# Substitutions in a minibinder against an Omp10 homolog

The target was a homolog of the outer membrane lipoprotein Omp10 from Pseudomonadota, possibly a single domain of it.

Target sequence: MKPFAILTLLATAAALASCQSQPRELRPMSSAPQATGVEGSWVDPNGIVSTFAGGTFSTRTTDTNQLLASGNYVNVSPTLVEINMTSLVRNTQSKVNCALATPAQLNCTTDSGAQFSLARRG

Starting binder sequence: NDEEEEKRREFMRDMRAYFKREFRKVLKKAAKEGKGLDEEEKAELVAELLSQFMKDFMAAMMLDMILSQ

Predicted complex (target, then binder):
Amino acid sequence: MKPFAILTLLATAAALASCQSQPRELRPMSSAPQATGVEGSWVDPNGIVSTFAGGTFSTRTTDTNQLLASGNYVNVSPTLVEINMTSLVRNTQSKVNCALATPAQLNCTTDSGAQFSLARRG
Amino acid sequence: NDEEEEKRREFMRDMRAYFKREFRKVLKKAAKEGKGLDEEEKAELVAELLSQFMKDFMAAMMLDMILSQ
Repeated sequence: MKPFAILTLLATAAALASCQSQPRELRPMSSAPQATGVEGSWVDPNGIVSTFAGGTFSTRTTDTNQLLASGNYVNVSPTLVEINMTSLVRNTQSKVNCALATPAQLNCTTDSGAQFSLARRG
Repeated sequence: NDEEEEKRREFMRDMRAYFKREFRKVLKKAAKEGKGLDEEEKAELVAELLSQFMKDFMAAMMLDMILSQ
């Protein structure tokens, strides 16, 4: 019993140090990739943050949190999403296809063939 | 050609309208937050608000240009 008590204390200390005992409420289909494709926040070098959550897409400025565009996304595959958004700058509609090049990098292509990349925030 | 030039004029018109709309918010915020400040504090507030505004405007213009290529 003493060896197990020592191991328990070590595990407890690691949990306190991490502050990351988050409940992973949904593991079944996304068990391999934790970030599960595009969910979360992504940044570009121009000061824009894009957020994917629950089928909803939005893009905001990083400092003032100004909403620049919003819309919806669907997963075409585990690594590919199609985004339909409305830009609030000019009230224009755009379709953008983004692929996960890595769990932390999205490579995107617009309808007109323009390409850009996003990095996962963090 | 004439269609491309018209699209450029519409873009510039729309971006100018966007600039005016968002800049009026900056002016309202500066007036509200500037109450009770001395002249140096007001200048610092306005300088910070303008800096934030220009950064956001550039980001918005870049986004719209990328999406509309």

All structures and effects on binding described here were computed, and none was measured in an experiment.

## Step 1: aspartate in place of Leu67

Leu67, on the binder's second helix, rested against the target's strand residues Met85 and Ser94. With aspartate there, predicted binding was reduced, and the starting design remained the baseline. The variant could not be placed reliably on the target. A short, charged side chain is costly to remove from water and probably could not replace leucine's nonpolar contact with methionine.

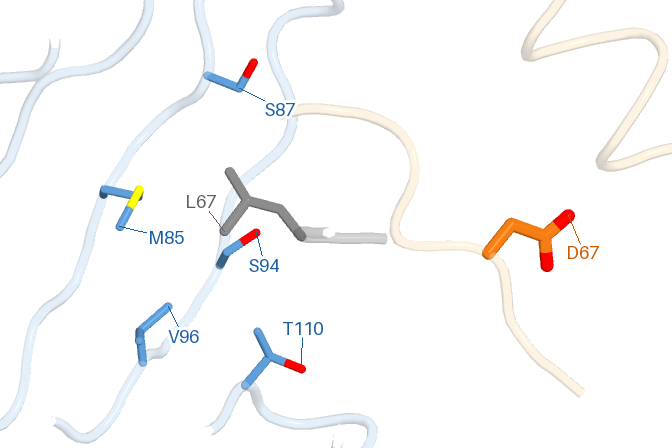
Aspartate in place of Leu67, laid onto the baseline pose near target Met85 and Ser94, with the old side chain gray, the new one orange and target residues blue. These views use one predicted model apiece and draw its polar contacts as dashes; the description keeps to bonds found in a majority of the models.

## Step 2: threonine in place of Lys55

Lys55, on the binder's second helix, formed a salt bridge with Asp63 in a target loop. Predicted binding was stronger with threonine, and this variant became the baseline. Thr55 made no consistent contact with the target, so the contacts did not explain the gain, though the salt bridge was evidently dispensable.

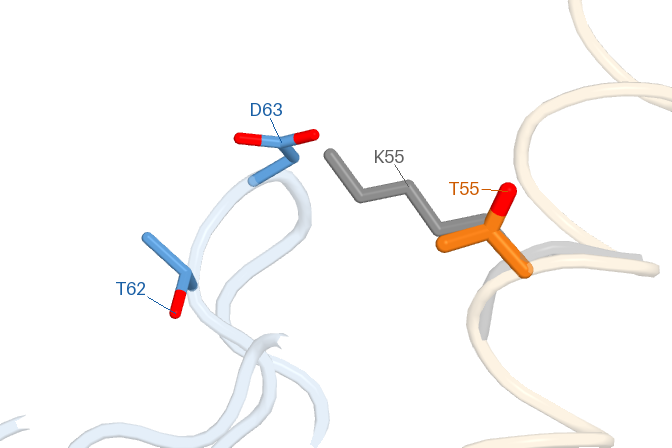
Threonine in place of Lys55, with target Thr62 and Asp63.

## Step 3: phenylalanine in place of Met15, glutamine in place of Asp56

The binder's Met15, on the first helix, lay against target loop residues Val89 and Arg90. Its Asp56, on the second, touched target Thr61 and hydrogen-bonded to target Thr64. The pair greatly reduced predicted binding and was discarded. No dependable binding arrangement emerged. A rigid ring may have fitted worse than flexible methionine, or the longer glutamine may have overshot the hydrogen bond, but the effects could not be separated.

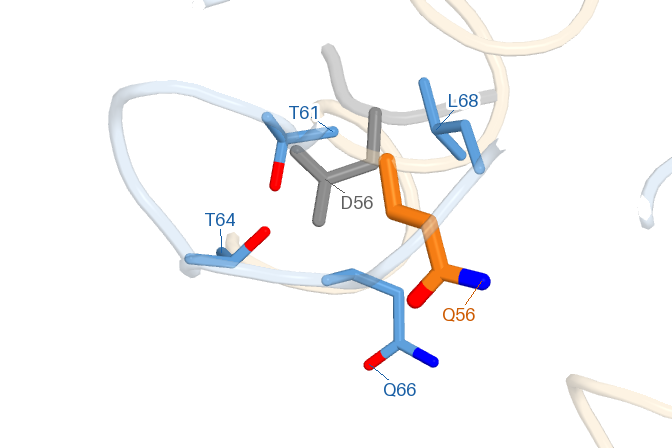
Glutamine in place of Asp56, with target Thr61, Thr64, Gln66 and Leu68.

## Step 4: isoleucine in place of Phe11, lysine in place of Ala60

Phe11, on the binder's first helix, leaned on target Arg90, while Ala60, on the second, sat against the target's strand residue Leu68. Predicted binding was much weaker, so the baseline stood. The modelled complex was too uncertain to read. Losing an aromatic face beside arginine could have hurt, as could forcing a long, charged side chain against leucine.

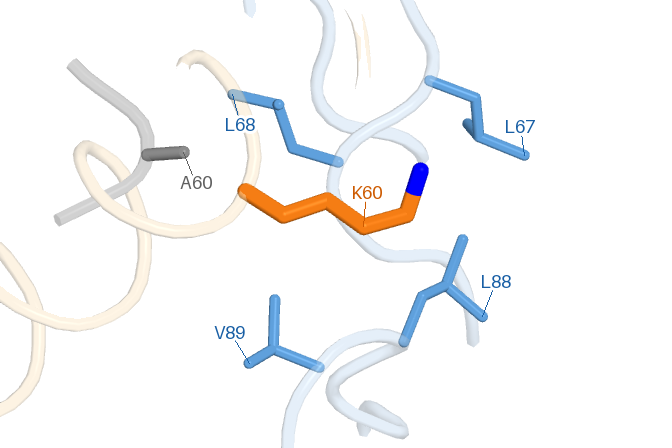
Lysine in place of Ala60, with target Leu67, Leu68, Leu88 and Val89.

## Step 5: tyrosine in place of Asp14

Asp14, on the binder's first helix, lay against target Arg90 and formed a salt bridge with it. Tyrosine sharply reduced predicted binding and was not kept. The binder's position became uncertain. Aromatic rings can stack on arginine, but here a ring apparently could not stand in for a negative charge.

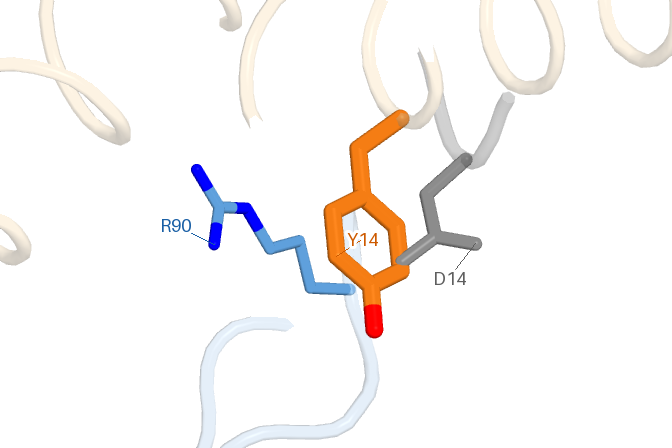
Tyrosine in place of Asp14, with target Arg90.

## Step 6: tryptophan in place of Asp64

The binder's Asp64, on the second helix, touched target Val89 and was also salt-bridged to target Arg90. Predicted binding became far weaker with tryptophan, which was set aside. No trustworthy complex was obtained. The large indole ring may simply have needed more room than this target loop allowed.

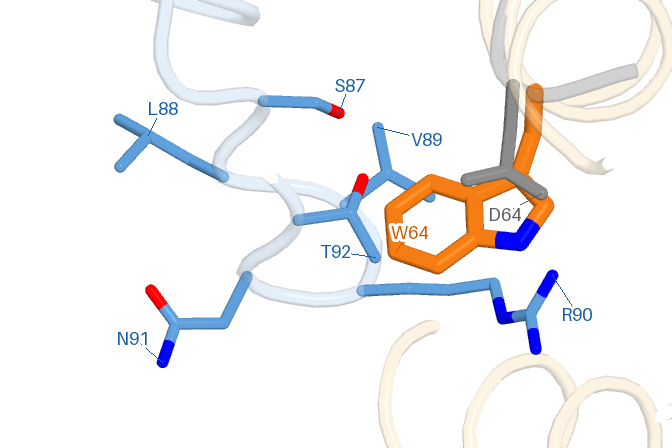
Tryptophan in place of Asp64, laid onto the baseline pose near target Ser87, Val89 and Arg90.

## Step 7: glutamate in place of Asp14

This substitution lengthened the binder's Asp14, a salt-bridge partner of target Arg90, by one carbon. Predicted binding was weaker, and aspartate stayed. Glu14 preserved both the packing and the salt bridge, which probably explained why it fared better than tyrosine. The contacts did not account for the remaining loss, although a longer side chain gives up more freedom when held in place.

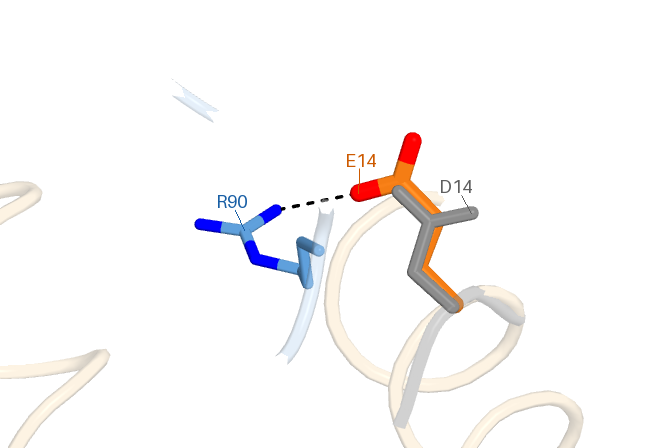
Glutamate in place of Asp14, with target Arg90.

## Step 8: glutamine in place of Leu67

The binder's Leu67, which met target Met85 and Ser94, was exchanged for a neutral polar residue. The result was a large reduction in predicted binding, and leucine was retained. The variant had no well-defined placement. Since glutamine and aspartate both lost ground, the problem was probably polarity in general, beyond charge alone.

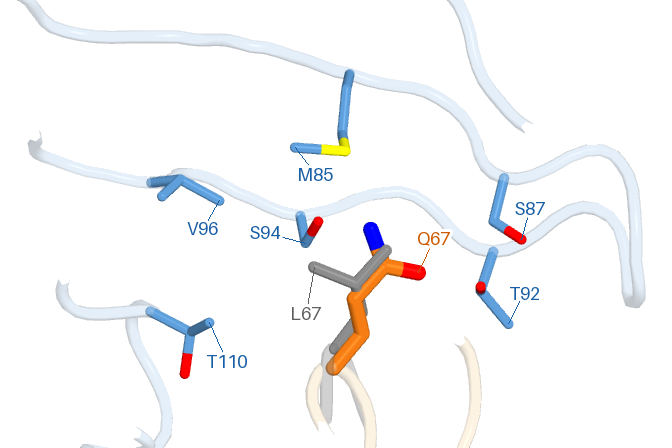
Glutamine in place of Leu67, with target Met85, Ser94, Val96 and Thr110.

## Step 9: lysine in place of Gln52

Gln52, on the binder's second helix, rested on target Thr64. Lysine left predicted binding weaker and was not adopted. Lys52 touched target Asp63 instead, without forming a salt bridge, and the binder's Leu63 lost contact with target Ile48. The substitution may have shifted the helix, giving up nonpolar packing without gaining a charge pair.

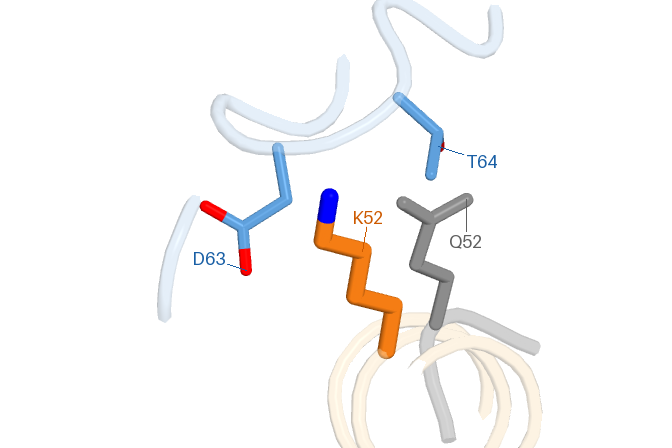
Lysine in place of Gln52, with target Asp63 and Thr64.

## Step 10: tyrosine in place of Glu10, tryptophan in place of Asp64

Glu10, on the binder's first helix, only grazed target Arg90, whereas binder Asp64 was salt-bridged to it and touched target Val89. Together the substitutions made predicted binding much weaker, and neither was kept. The complex could not be modelled with confidence. Tryptophan alone had done similar damage, so this showed only that Tyr10 did not rescue it.

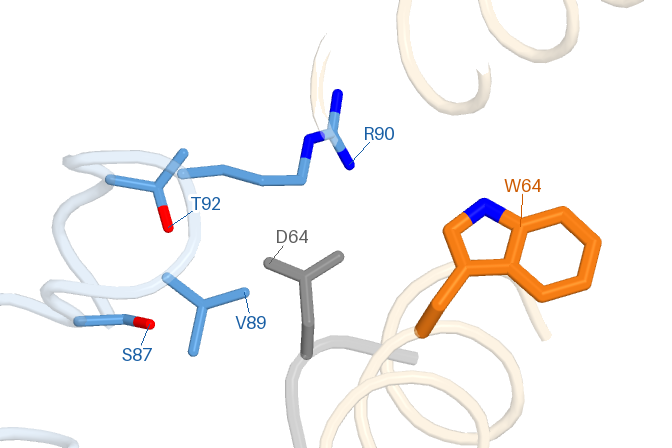
Tryptophan in place of Asp64, laid onto the baseline pose near target Val89, Arg90 and Thr92.

## Step 11: aspartate in place of Phe11

The binder's Phe11 lay against target Arg90. With aspartate, predicted binding was greatly reduced, and the baseline held. No reliable arrangement was found, even though an acid might have paired with arginine. This position probably needed a broad surface, and another negative charge so near binder Asp14 may also have been unfavorable.

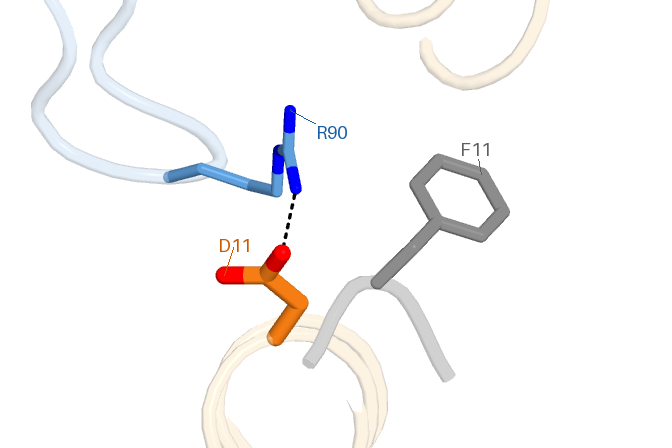
Aspartate in place of Phe11, with target Arg90.

## Step 12: valine in place of Asp56, threonine in place of Ala60

Binder Asp56 touched target Thr61 and hydrogen-bonded to target Thr64, and binder Ala60 met target Leu68. Predicted binding was far weaker for this pair, which was dropped. The binder's placement was again unresolved. Valine's side chain cannot hydrogen-bond, threonine takes more room than alanine, and both suit helices less well than alanine does, so either substitution could have been responsible.

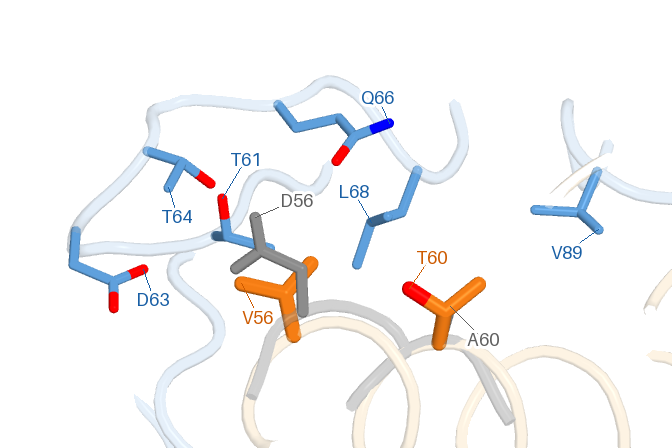
Valine in place of Asp56 and threonine in place of Ala60, with target Thr61, Thr64, Leu68 and Val89.

## Step 13: methionine in place of Asp14

The binder's Asp14, paired with target Arg90, gave way to a flexible nonpolar residue. Methionine steeply reduced predicted binding and was rejected. The model offered no dependable contacts to inspect. As with tyrosine, extra nonpolar surface seemed unable to make up for the salt bridge.

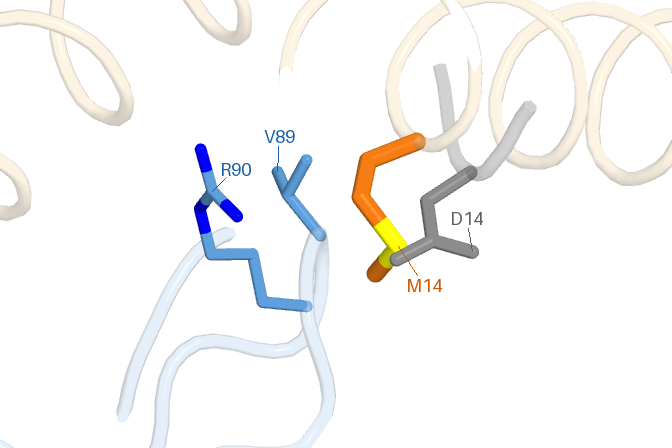
Methionine in place of Asp14, with target Val89 and Arg90.

## Step 14: asparagine in place of Asp64

Binder Asp64 touched target Val89 and formed a salt bridge with target Arg90. Predicted binding was improved by asparagine, and the variant, still carrying Thr55, became the baseline. Asn64 lost the salt bridge but stayed against both residues and gained a hydrogen bond to the target's strand residue Ser87. A neutral amide of nearly the same size probably preserved the fit while being easier to bury.

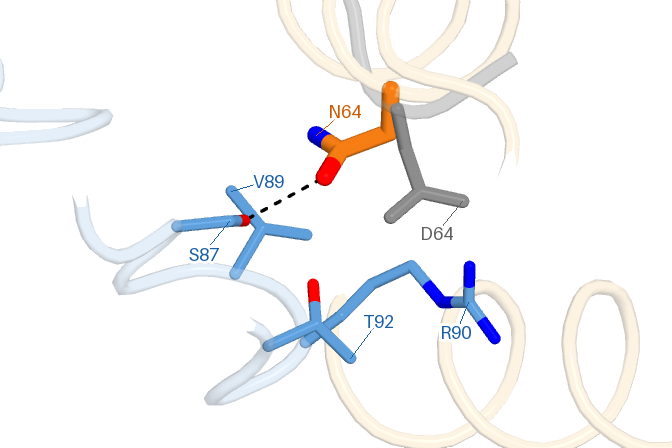
Asparagine in place of Asp64, with target Ser87, Val89, Arg90 and Thr92.

## Step 15: serine in place of Asn1

Asn1, at the binder's amino terminus, had no persistent contact with the target. Predicted binding was essentially unchanged, and the baseline kept asparagine. Ser1 made no lasting contact either, as expected for a position away from the interface.

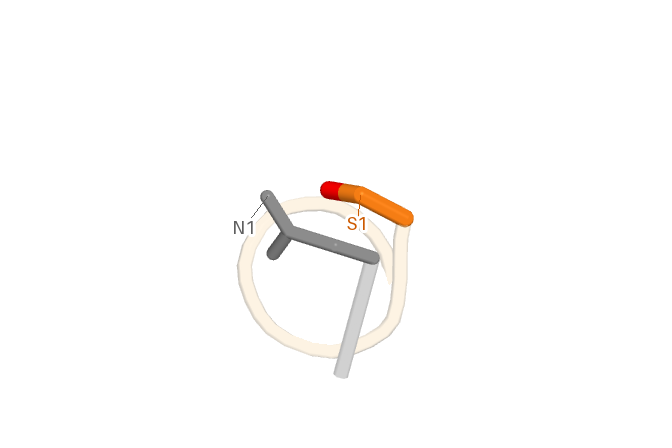
Serine in place of Asn1, with no target residue near enough to be drawn.

## Step 16: asparagine in place of Asp14

The same acid-to-amide exchange was made at binder Asp14, which was salt-bridged to target Arg90. Here predicted binding was much weaker, so aspartate remained. The variant lacked a credible placement. Because asparagine nearly matches aspartate in shape, the result pointed to charge as the key property, perhaps more so now that binder position 64 was neutral.

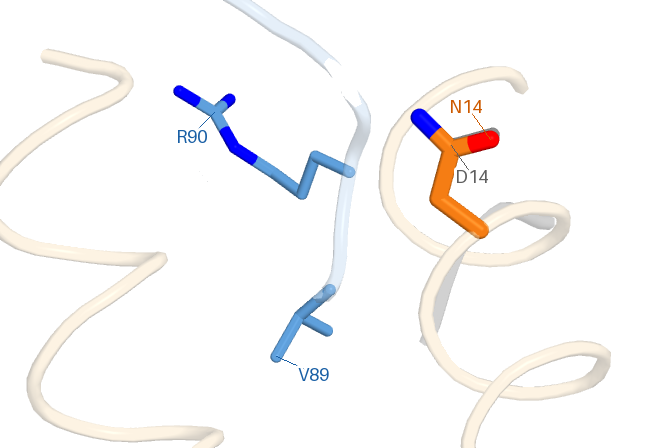
Asparagine in place of Asp14, with target Val89 and Arg90.

## Step 17: lysine in place of Thr55, phenylalanine in place of Met61

On the binder's second helix, Thr55 only brushed target Asp63, and Met61 had no regular target contact. The pair gave stronger predicted binding and joined Asn64 in the new baseline. Lys55 restored the salt bridge to target Asp63, while Phe61 made no stable contact with the target. Neither could be given the credit, especially as removing this lysine had helped earlier. Phenylalanine may have acted through the binder's own fold, or lysine's value may have depended on the surrounding sequence.

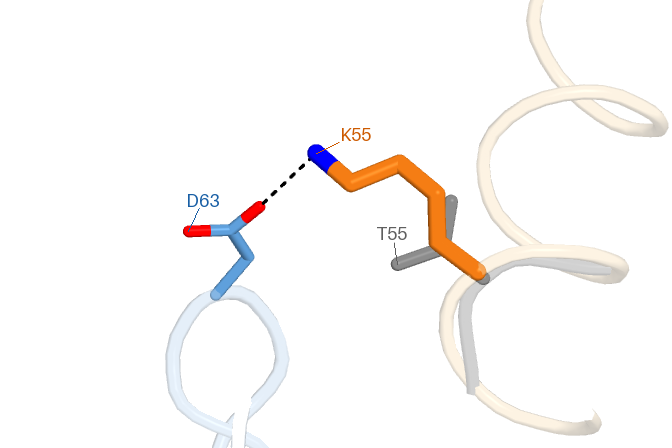
Lysine in place of Thr55, with target Asp63.

## Step 18: phenylalanine in place of Leu63, leucine in place of Asn64

The binder's Leu63 lay on target strand residues Ile48 and Leu68. Its Asn64 hydrogen-bonded to target Ser87 and touched target Val89 and Arg90. Predicted binding was reduced, and the baseline was retained.

Phe63 kept target Ile48 but traded Leu68 for Thr59, and Leu64 touched only target Val89. Binder Met15 lost target Val89 and Arg90, and binder Tyr18 lost its hydrogen bond to target Gln66. New contacts, including a hydrogen bond from binder Asp56 to the backbone of target Asp63, apparently did not compensate. The pair seemed to have shifted the binder, though neither substitution was tested alone.

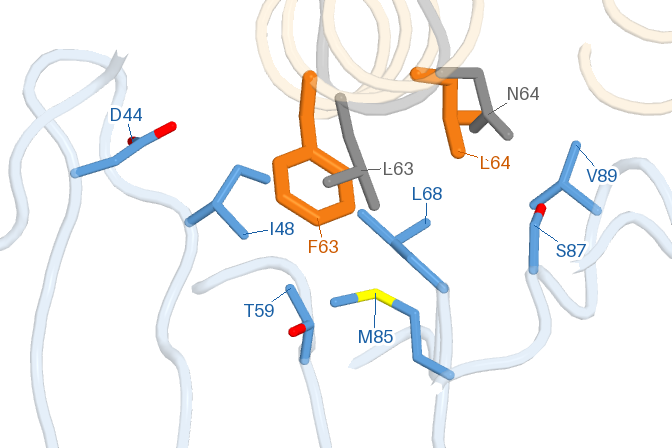
Phenylalanine in place of Leu63 and leucine in place of Asn64, with target Ile48, Thr59, Leu68, Ser87 and Val89.

## Step 19: threonine in place of Asp14

Binder Asp14, salt-bridged to target Arg90, was replaced with a small hydroxyl-bearing residue. Predicted binding was far weaker, and the baseline stood. Thr14 still touched the arginine but could not form the salt bridge, the likeliest cause of the loss. Elsewhere, binder Asp56 gained a hydrogen bond to the backbone of target Thr64 but came close to the like charge of target Asp63.

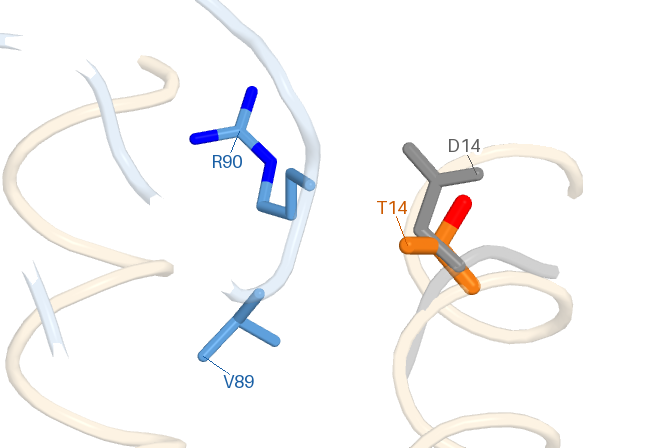
Threonine in place of Asp14, with target Val89 and Arg90.

## The final design

The best design came from step 17. It carried phenylalanine in place of Met61 and asparagine in place of Asp64, with the original Lys55 restored. Its predicted binding was much stronger than the starting design's, and its interface was modelled with confidence.

Final binder sequence: NDEEEEKRREFMRDMRAYFKREFRKVLKKAAKEGKGLDEEEKAELVAELLSQFMKDFMAAFMLNMILSQ

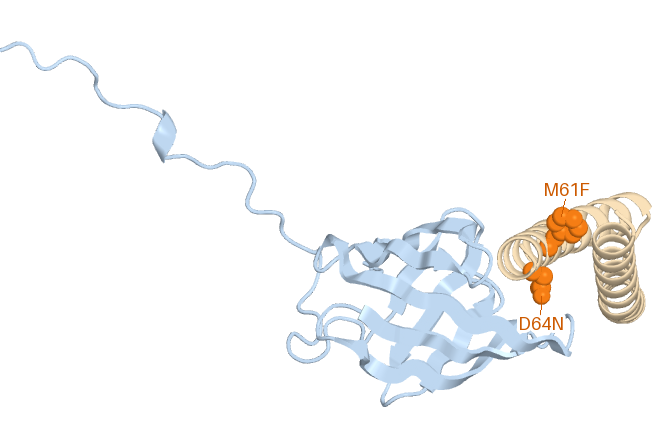
The final complex, with the target pale blue, the binder pale orange and side chains that differ from the start as orange spheres.

## What the predictions favored against this target

Around target Val89 and Arg90, the predictions favored a short acid at binder position 14, flanked by Phe11 and Met15. Glutamate was second best, and every neutral replacement was costly. Binder position 64 instead favored a compact amide that reached target Ser87, and disfavored tryptophan.

On the target's strands, they favored a nonpolar residue at binder position 67, against Met85. Binder Ala59, Ala60, Leu63 and Ile66 extended this surface over target Ile48, Leu68 and Phe116. Along the target's polar loop, binder Gln52 and Asp56 met Thr64, while binder Tyr18 and Glu22 hydrogen-bonded to Gln66. Binder positions 15, 56, 60 and 63 were changed only in pairs, so their individual needs remained uncertain, as did the value of Lys55 and Phe61.

The predictions argued against neutralizing binder position 14, putting an acid at 11, lysine at 52, a polar residue at 67 or bulk at 64. Salt bridges were best judged individually, since one to target Arg90 appeared essential while another was better exchanged for a hydrogen bond.